# Designing a minibinder against a cyanovirin-N domain

The target is a cyanovirin-N domain-containing protein from Sordariomycetes.

Target sequence: MKSLTAVALLAASANVLAASDFSVTCIDEAVDPKTQVLTANCDTGDGKGTLKATSLDLDDCFAYTDNKIVLSRRGNFSQFCDDCHLYYLPDPYWPRLLAWVNCTCIGAADEVAVNIDWGIENNFGTLRC

Starting minibinder: MKKMRVFKEELESGHKVYYANVDGYAFLLFIDLEGNEIFEAKRQGNKPLPEEYREKFLEAVKNIEDPSIEVELR

Folding the sequences together gives this model.
């Protein structure tokens, strides 16, 4: 009987499906191109659909290294990047959109993009990295 | 409304998606392996989503499948 194995597999699958992607449980996302602060209204996880207004300074989450924006706590990427714009690209596996930002960064010929959905979570209504 | 540029991609799973970003809105049309359509939209901030944007997106998707027809975005 595979019920215990199926439970563990389902839990792992559910964690992969929902674990990192803040934009799945948040709405009204915006990034201020002057401050690089992400704002959103995020589900608190109370099962009632309660939304909490929350913000996260992307400088606390990302650094700019080798012409790339990368996940790095207190990375202060905005010292080298500005004019960041939020946009959305398809999830490679699921019927949903994921949040990205494009920024103008020192030393790069083109805008530099990063998937911020894979670096930021909604923790019971609070954005954090 | 700015010109809407719609992209078509085939995912690793073999599913087809169409997507666009325009004027702070984003749209996705996902077609599952049975041919069912799943539509999603995102908006930046608390902007209302006008129905004409959804309509123009879906019309543009049809024009990708028939390149002889251009979608007029005004």

Every structure and binding outcome here is a computational prediction, with no experimental measurement behind it.

## 1. F30L

Phe30, on the binder's third strand, packs against the target's Pro95. Does F30L raise predicted binding?

It doesn't; it lowers it. Leu30 still reaches Pro95, but the binder's Leu28 loses that proline and its Asn21 loses target Tyr87, while its Glu12 picks up target Tyr93. An aromatic face stacks well against a proline ring, and leucine is probably a poorer substitute.

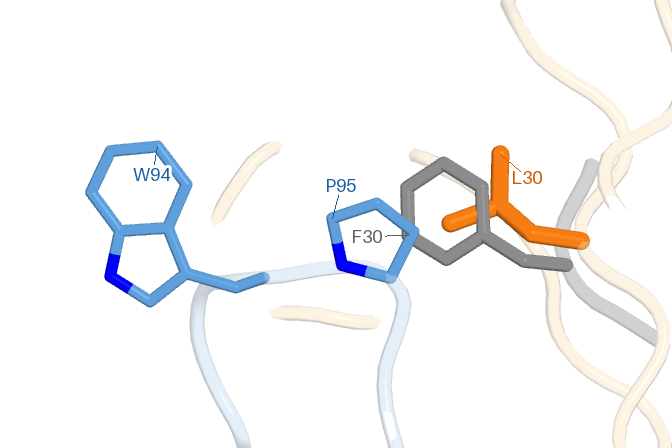
F30L beside target Trp94 and Pro95, with the old side chain gray, the new one orange and the target's residues blue. Only one of the repeated predictions is pictured each time, with dashes for its possible hydrogen bonds; the text counts only contacts that most of the models share.

## 2. Y19Q

Tyr19, on the binder's second strand, rests on the target's Leu89 and Pro90. Say we engineer in Y19Q. Is the prediction a gain, a loss or no real change in binding?

A loss. Gln19 keeps Pro90 but gives up Leu89, and the binder's Glu40 loses its hydrogen bond to the backbone of target Leu97. A flexible, polar amide likely covers this nonpolar patch less well than a broad ring.

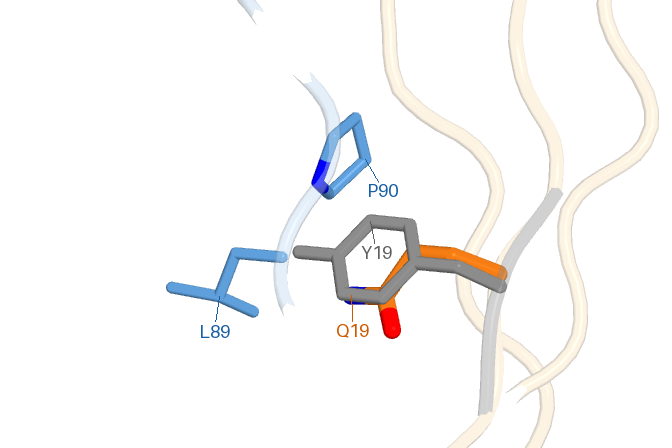
Y19Q with target Leu89 and Pro90.

## 3. F7I+L28F

The binder's Phe7, on the first strand, has no steady target contact. Its Leu28, on the third, packs against target Pro90, Pro95, Arg96 and Leu97. How should F7I+L28F rank against the current lead, still the starting design, in predicted binding?

Above it, and both mutations are carried forward. Ile7 makes no steady contact either, and Phe28 keeps leucine's partners, though the binder's Glu40, Lys42 and Gln44 each shed some packing. The larger ring may fill the space between the target's prolines better, but neither mutation can be credited alone.

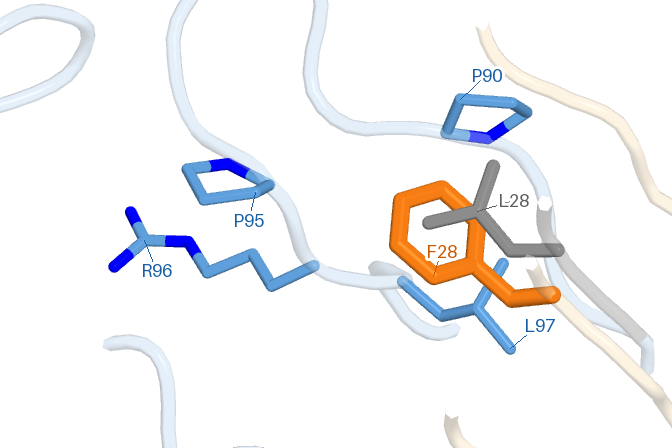
L28F among target Pro90, Pro95, Arg96 and Leu97.

## 4. Y19I

Return to the binder's Tyr19, lying on target Leu89 and Pro90. Would you expect Y19I to destabilise the complex?

Yes, it is predicted to be much less stable. Ile19 touches both residues and even adds target Leu97, yet the binder's Ile38 loses target Pro95 and its Glu40 loses the hydrogen bond to Leu97. Being hydrophobic is apparently not enough: the position seems to need tyrosine's reach or flat shape.

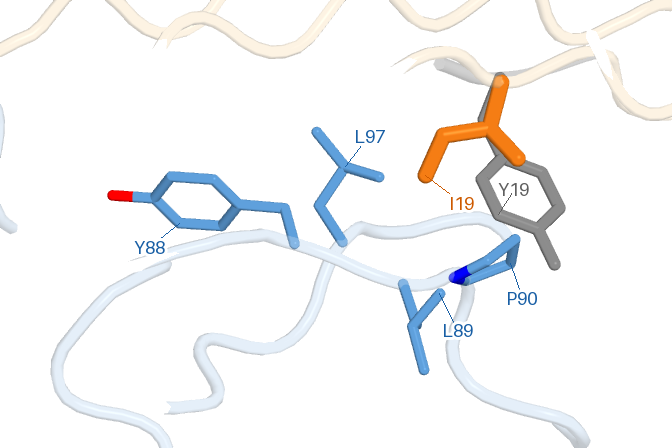
Y19I with target Tyr88, Leu89, Pro90 and Leu97, the old binder laid onto the new pose.

## 5. N21Q

Asn21, on the binder's second strand, packs against target Tyr88 and hydrogen-bonds to its backbone. Does lengthening it with N21Q raise predicted binding?

It doesn't; it lowers it sharply. Gln21 keeps the hydrogen bond, and its packing moves to target Tyr87. So small a change in contacts hardly explains the drop, though the extra methylene may make the same bond harder to form without strain.

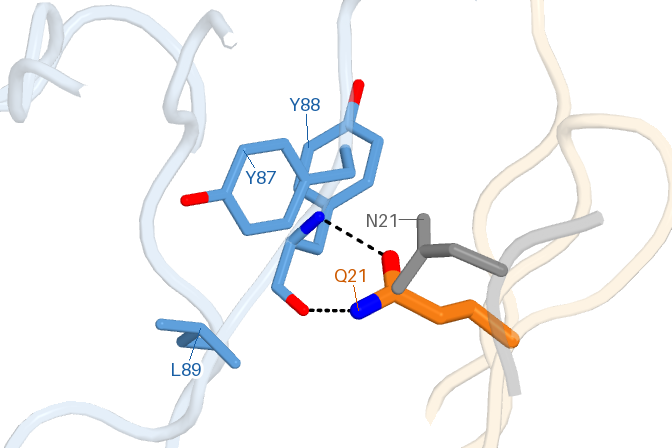
N21Q beside target Tyr87, Tyr88 and Leu89.

## 6. A26D+R43K

The binder's Ala26, on the third strand, packs against target Tyr88, and its loop residue Arg43 forms a salt bridge with target Asp28. With A26D+R43K, is the prediction a gain, a loss or no real change?

A large loss. Asp26 hydrogen-bonds to the Tyr88 backbone while the binder's Asn21 stops doing so, and Lys43 only grazes target Asp28 and Glu29. The binder's Phe28 loses target Pro95 and Arg96, despite new contacts nearby. Burying a carboxylate and losing a salt bridge could both be costly, and this variant cannot separate them.

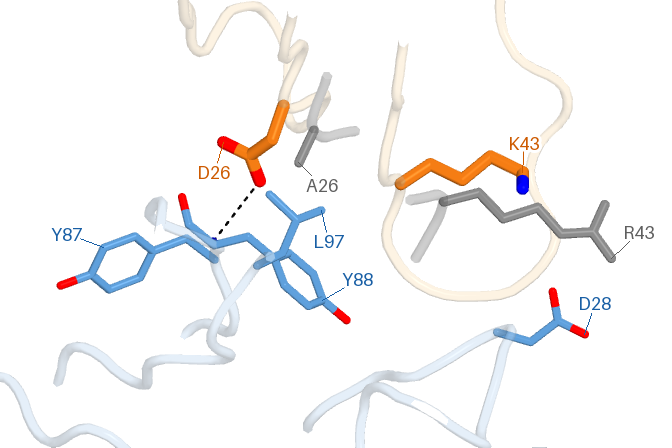
A26D+R43K with target Asp28, Tyr87, Tyr88 and Leu97.

## 7. A26F

Now put a ring where the binder's Ala26 meets target Tyr88. Where should A26F rank against the current lead in predicted binding?

Below it. Phe26 packs on target Tyr87 as well as Tyr88, and the binder's Ser13 gains hydrogen bonds to target Tyr93. But the binder's Asn21 again loses its hydrogen bond, and its Phe28 loses target Pro95 and Arg96. Both larger residues at position 26 come with these losses, suggesting that alanine's small size lets its neighbours settle.

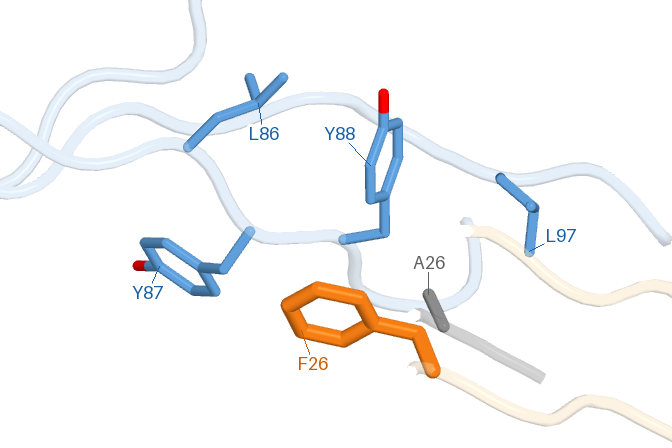
A26F with target Leu86, Tyr87, Tyr88 and Leu97.

## 8. K42N

Lys42, on the binder's fourth strand, hydrogen-bonds to the backbones of target Ser23 and Cys26, forms a salt bridge with Glu29 and packs against Tyr88. Would you expect K42N to destabilise the complex?

Yes, the predicted destabilisation is large. Asn42 holds no steady contact, and the binder's Ile38 and Glu40 lose their packing on target Pro95 and hydrogen bond to target Leu97, respectively. Asparagine probably lacks both the length and the charge to serve the backbone carbonyls and the glutamate.

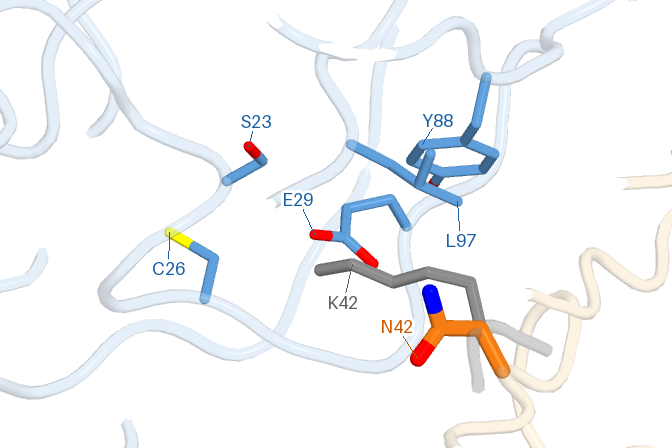
K42N with target Ser23, Cys26, Glu29, Tyr88 and Leu97.

## 9. F30L+Q44N

The binder's Phe30 packs on target Pro95, while its loop residue Gln44 only brushes target Glu29 and Leu86. Does F30L+Q44N raise predicted binding?

It doesn't; it lowers it. Leu30 keeps Pro95, and Asn44 lightly touches target Glu29 and Ala30. The binder's Leu11 and His15 gain Pro95, but its Ile38 loses it and its Phe28 loses target Pro90. F30L was unfavourable alone in the starting design, so it may account for this result without any harm from Q44N.

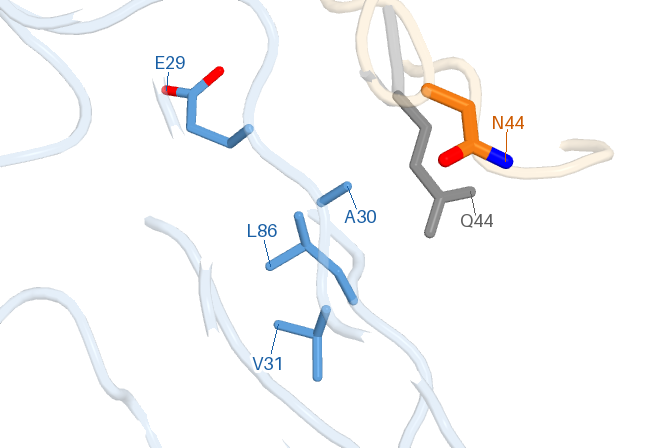
Q44N near target Glu29, Ala30, Val31 and Leu86.

## 10. E9M+K42L

Glu9, on the binder's first strand, just grazes target Pro90, while its Lys42 engages target Ser23, Cys26, Glu29 and Tyr88. Say we introduce E9M+K42L. Gain, loss or no real change in predicted binding?

A large loss. The variant cannot be placed reliably on the target, so there are no new contacts to read. Leucine cannot supply lysine's hydrogen bonds or salt bridge, which makes K42L the likelier cause given K42N, although E9M may contribute.

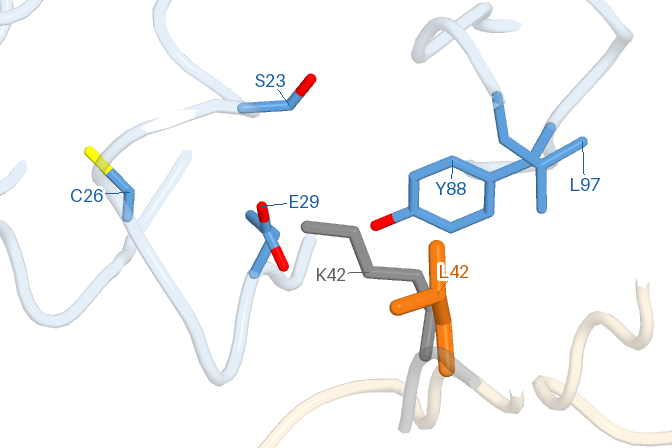
K42L with target Ser23, Cys26, Glu29, Tyr88 and Leu97.

## 11. Q44T

Consider the binder's Gln44 alone, at the fringe of target Glu29 and Leu86. How should Q44T rank against the current lead in predicted binding?

About level, so the lead keeps glutamine. Thr44 packs against target Ala30, and the other contacts hold. This loop position seems able to take a small polar residue without disturbing its neighbours.

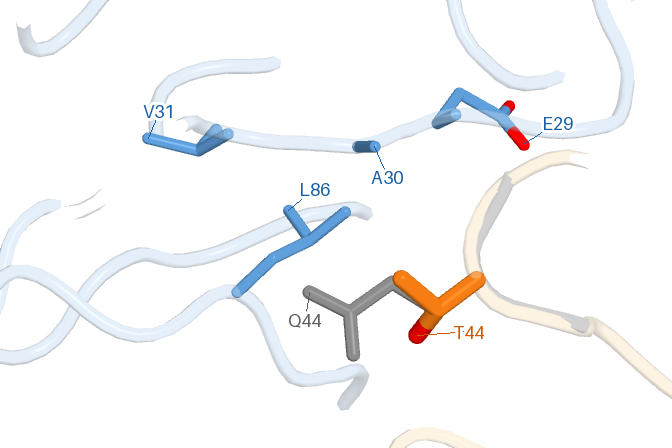
Q44T near target Glu29, Ala30, Val31 and Leu86.

## 12. Q44F

The binder's Gln44 makes only that light contact with target Glu29 and Leu86. Would you expect Q44F to destabilise the complex?

Yes, and by a wide margin in the prediction. Phe44 packs against target Leu86, Tyr87 and Tyr88, but the binder's Phe28 loses target Pro90, its Ile38 loses Pro95, and its Glu40 loses the hydrogen bond to Leu97. A bulky ring at the edge may win local contact by tilting the binder away from the centre of the site.

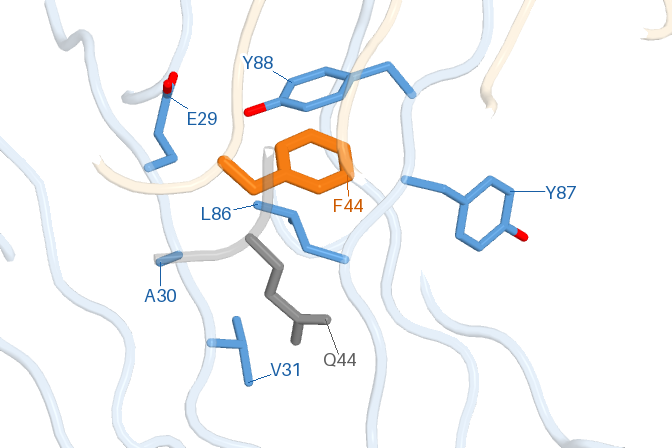
Q44F with target Glu29, Ala30, Val31, Leu86, Tyr87 and Tyr88.

## 13. F28Y

The binder's Phe28 sits against target Pro90, Pro95, Arg96 and Leu97. Does adding a hydroxyl with F28Y raise predicted binding?

It doesn't; predicted binding is essentially flat, and phenylalanine stays. Tyr28 keeps the same packing and adds a hydrogen bond to the backbone of target Arg96. That bond may only repay the cost of taking the hydroxyl out of water.

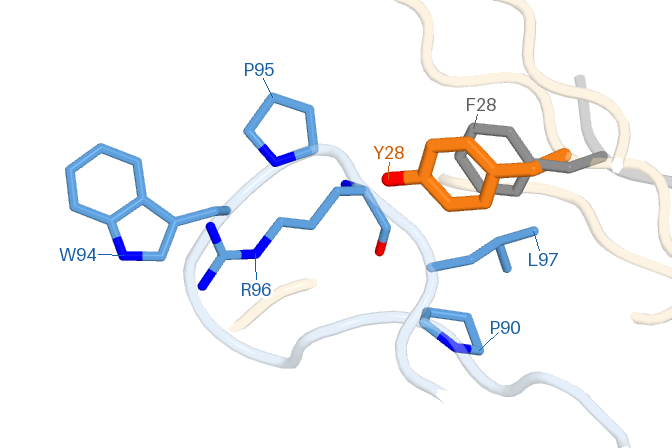
F28Y among target Pro90, Trp94, Pro95, Arg96 and Leu97.

## 14. E12D

Glu12, in a binder loop, packs against target Tyr93. Say we shorten it with E12D. Is the prediction a gain, a loss or no real change?

No real change, and the lead is kept. Asp12 has no steady contact with the target, which suggests that the glutamate side chain's packing on Tyr93 is worth little.

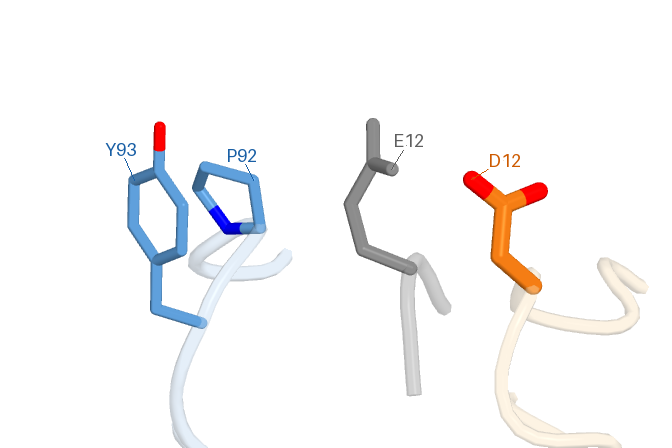
E12D near target Pro92 and Tyr93.

## 15. E9T

The binder's Glu9 is only in glancing contact with target Pro90. Where should E9T rank against the current lead in predicted binding?

Above it, so this variant becomes the lead. Thr9 touches Pro90 just as lightly, but the binder's nearby Leu11 now packs on target Trp94. Threonine suits a β-strand and removes a charge beside a nonpolar loop; either could help this strand settle against the target.

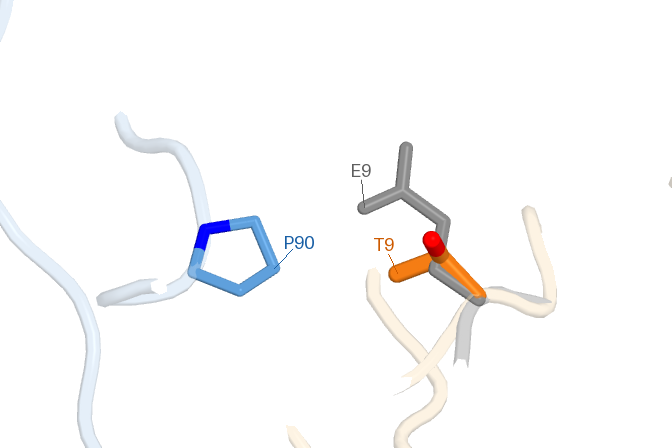
E9T beside target Pro90, the old binder laid onto the new pose.

## 16. Y19K

In the current lead, the binder's Tyr19 still covers target Leu89 and Pro90. Would you expect Y19K to destabilise the complex?

Yes, severely according to the prediction, which finds no dependable binding arrangement. Lysine would bring a charge to a nonpolar patch. Like glutamine and isoleucine, it also lacks the ring that this position appears to favor.

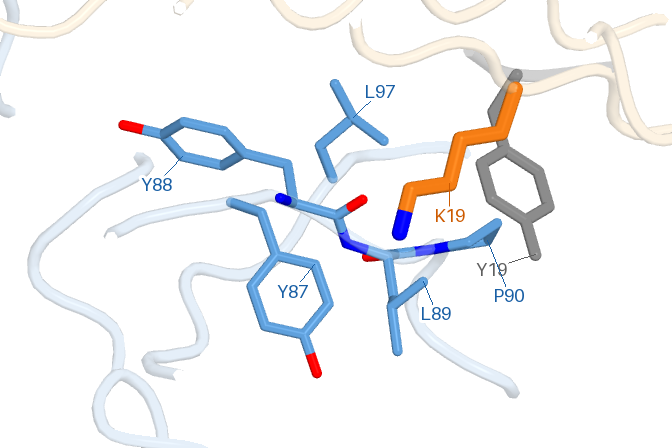
Y19K with target Tyr87, Tyr88, Leu89, Pro90 and Leu97, the variant laid onto the earlier design's pose.

## 17. N63K

Asn63 lies in the binder's helix and has no steady contact with the target. Does N63K raise predicted binding?

It does, and the mutation joins the lead. Lys63 makes no steady contact either, so contacts do not explain the gain. Lysine favors helices more than asparagine does and might steady the fold, but that is conjecture.

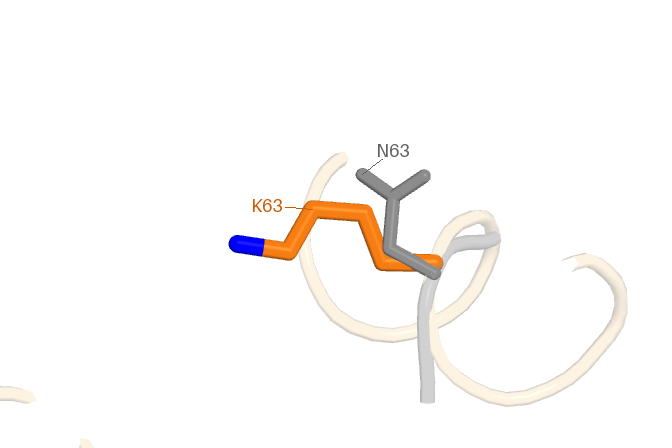
N63K, with no target residue close enough to be drawn.

## 18. A26D+Q44V

The binder's Ala26 packs against target Tyr88. In the current lead, its Gln44 packs on target Leu86 and hydrogen-bonds to that residue's backbone. With A26D+Q44V, is the prediction a gain, a loss or no real change?

A large loss, with no trustworthy model of the complex. Valine's side chain cannot make glutamine's hydrogen bond, and aspartate puts a charge into what looks like a tight spot. Both variants carrying A26D fare badly, which casts suspicion on it, but neither tests it alone.

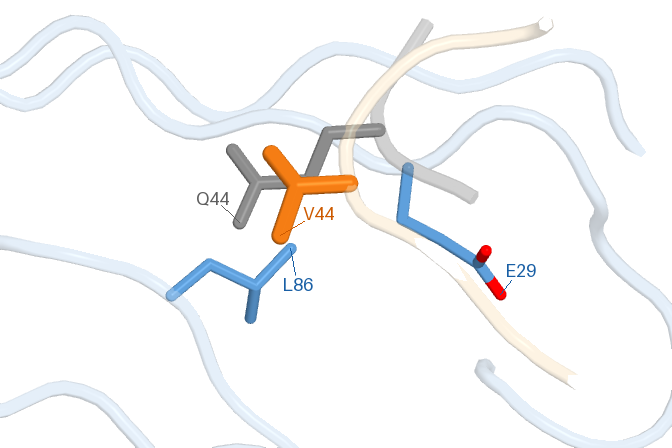
Q44V with target Glu29 and Leu86.

## 19. E12P

The binder's Glu12 now packs on target Pro92 and Tyr93 and forms a backbone-to-backbone hydrogen bond with Pro92. How should E12P rank against the current lead in predicted binding?

Below it. Pro12 only skims Pro92, and the binder's Leu11 loses target Trp94 and Pro95. Proline has no amide hydrogen to donate and restricts the loop's shape. Since aspartate was tolerated in an earlier lead, the backbone probably matters more here than the side chain.

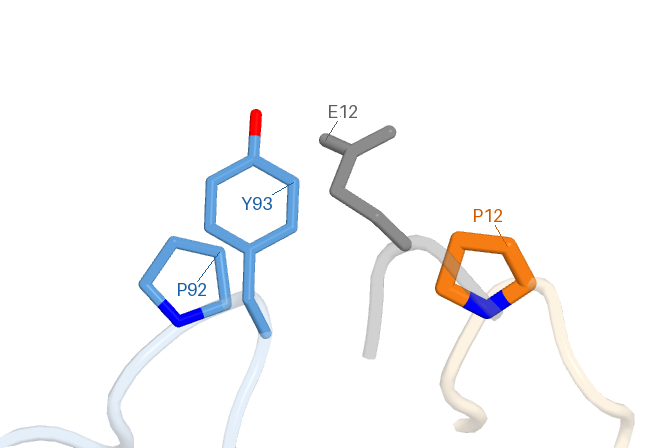
E12P near target Pro92 and Tyr93.

## What the predictions favor

The best design carries F7I+E9T+L28F+N63K. It is predicted to bind far better than the starting design, and its interface is modelled with confidence.

Final sequence: MKKMRVIKTELESGHKVYYANVDGYAFFLFIDLEGNEIFEAKRQGNKPLPEEYREKFLEAVKKIEDPSIEVELR

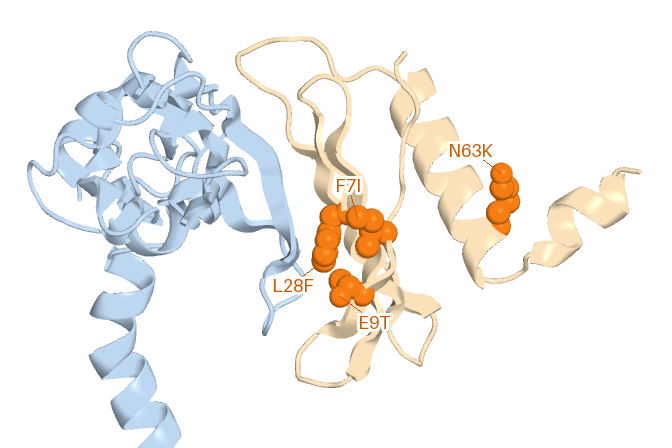
The final complex, with the target pale blue, the binder pale orange and the side chains that differ from the start as orange spheres.

The target's proline-rich stretch from Leu89 to Leu97 favors a nonpolar face built around aromatic rings. On the binder, that means tyrosine at 19, phenylalanine or tyrosine at 28 and phenylalanine at 30, supported by Leu11, Val17 and Ile38, with Glu40 bonding to the target's Leu97 backbone. Beside target Tyr88, the predictions favor a close fit, with a short amide at binder position 21 and alanine at 26.

The target's acidic loop favors the binder's long, positive Lys42, which reaches target Glu29 and the backbones of Ser23 and Cys26. The binder's Arg43 pairs with target Asp28, though it was never changed alone, and its Gly45 adds backbone hydrogen bonds. At the binder's margins, glutamine or threonine suits position 44, threonine suits 9, and lysine is favored at 63, away from the target.

The predictions argue against removing the rings at binder positions 19 and 30, lengthening 21, enlarging 26, replacing Lys42 with a shorter neutral residue, or putting phenylalanine at 44 or proline at 12. Above all, they disfavor a new local contact that comes at the expense of the packing around the target's prolines.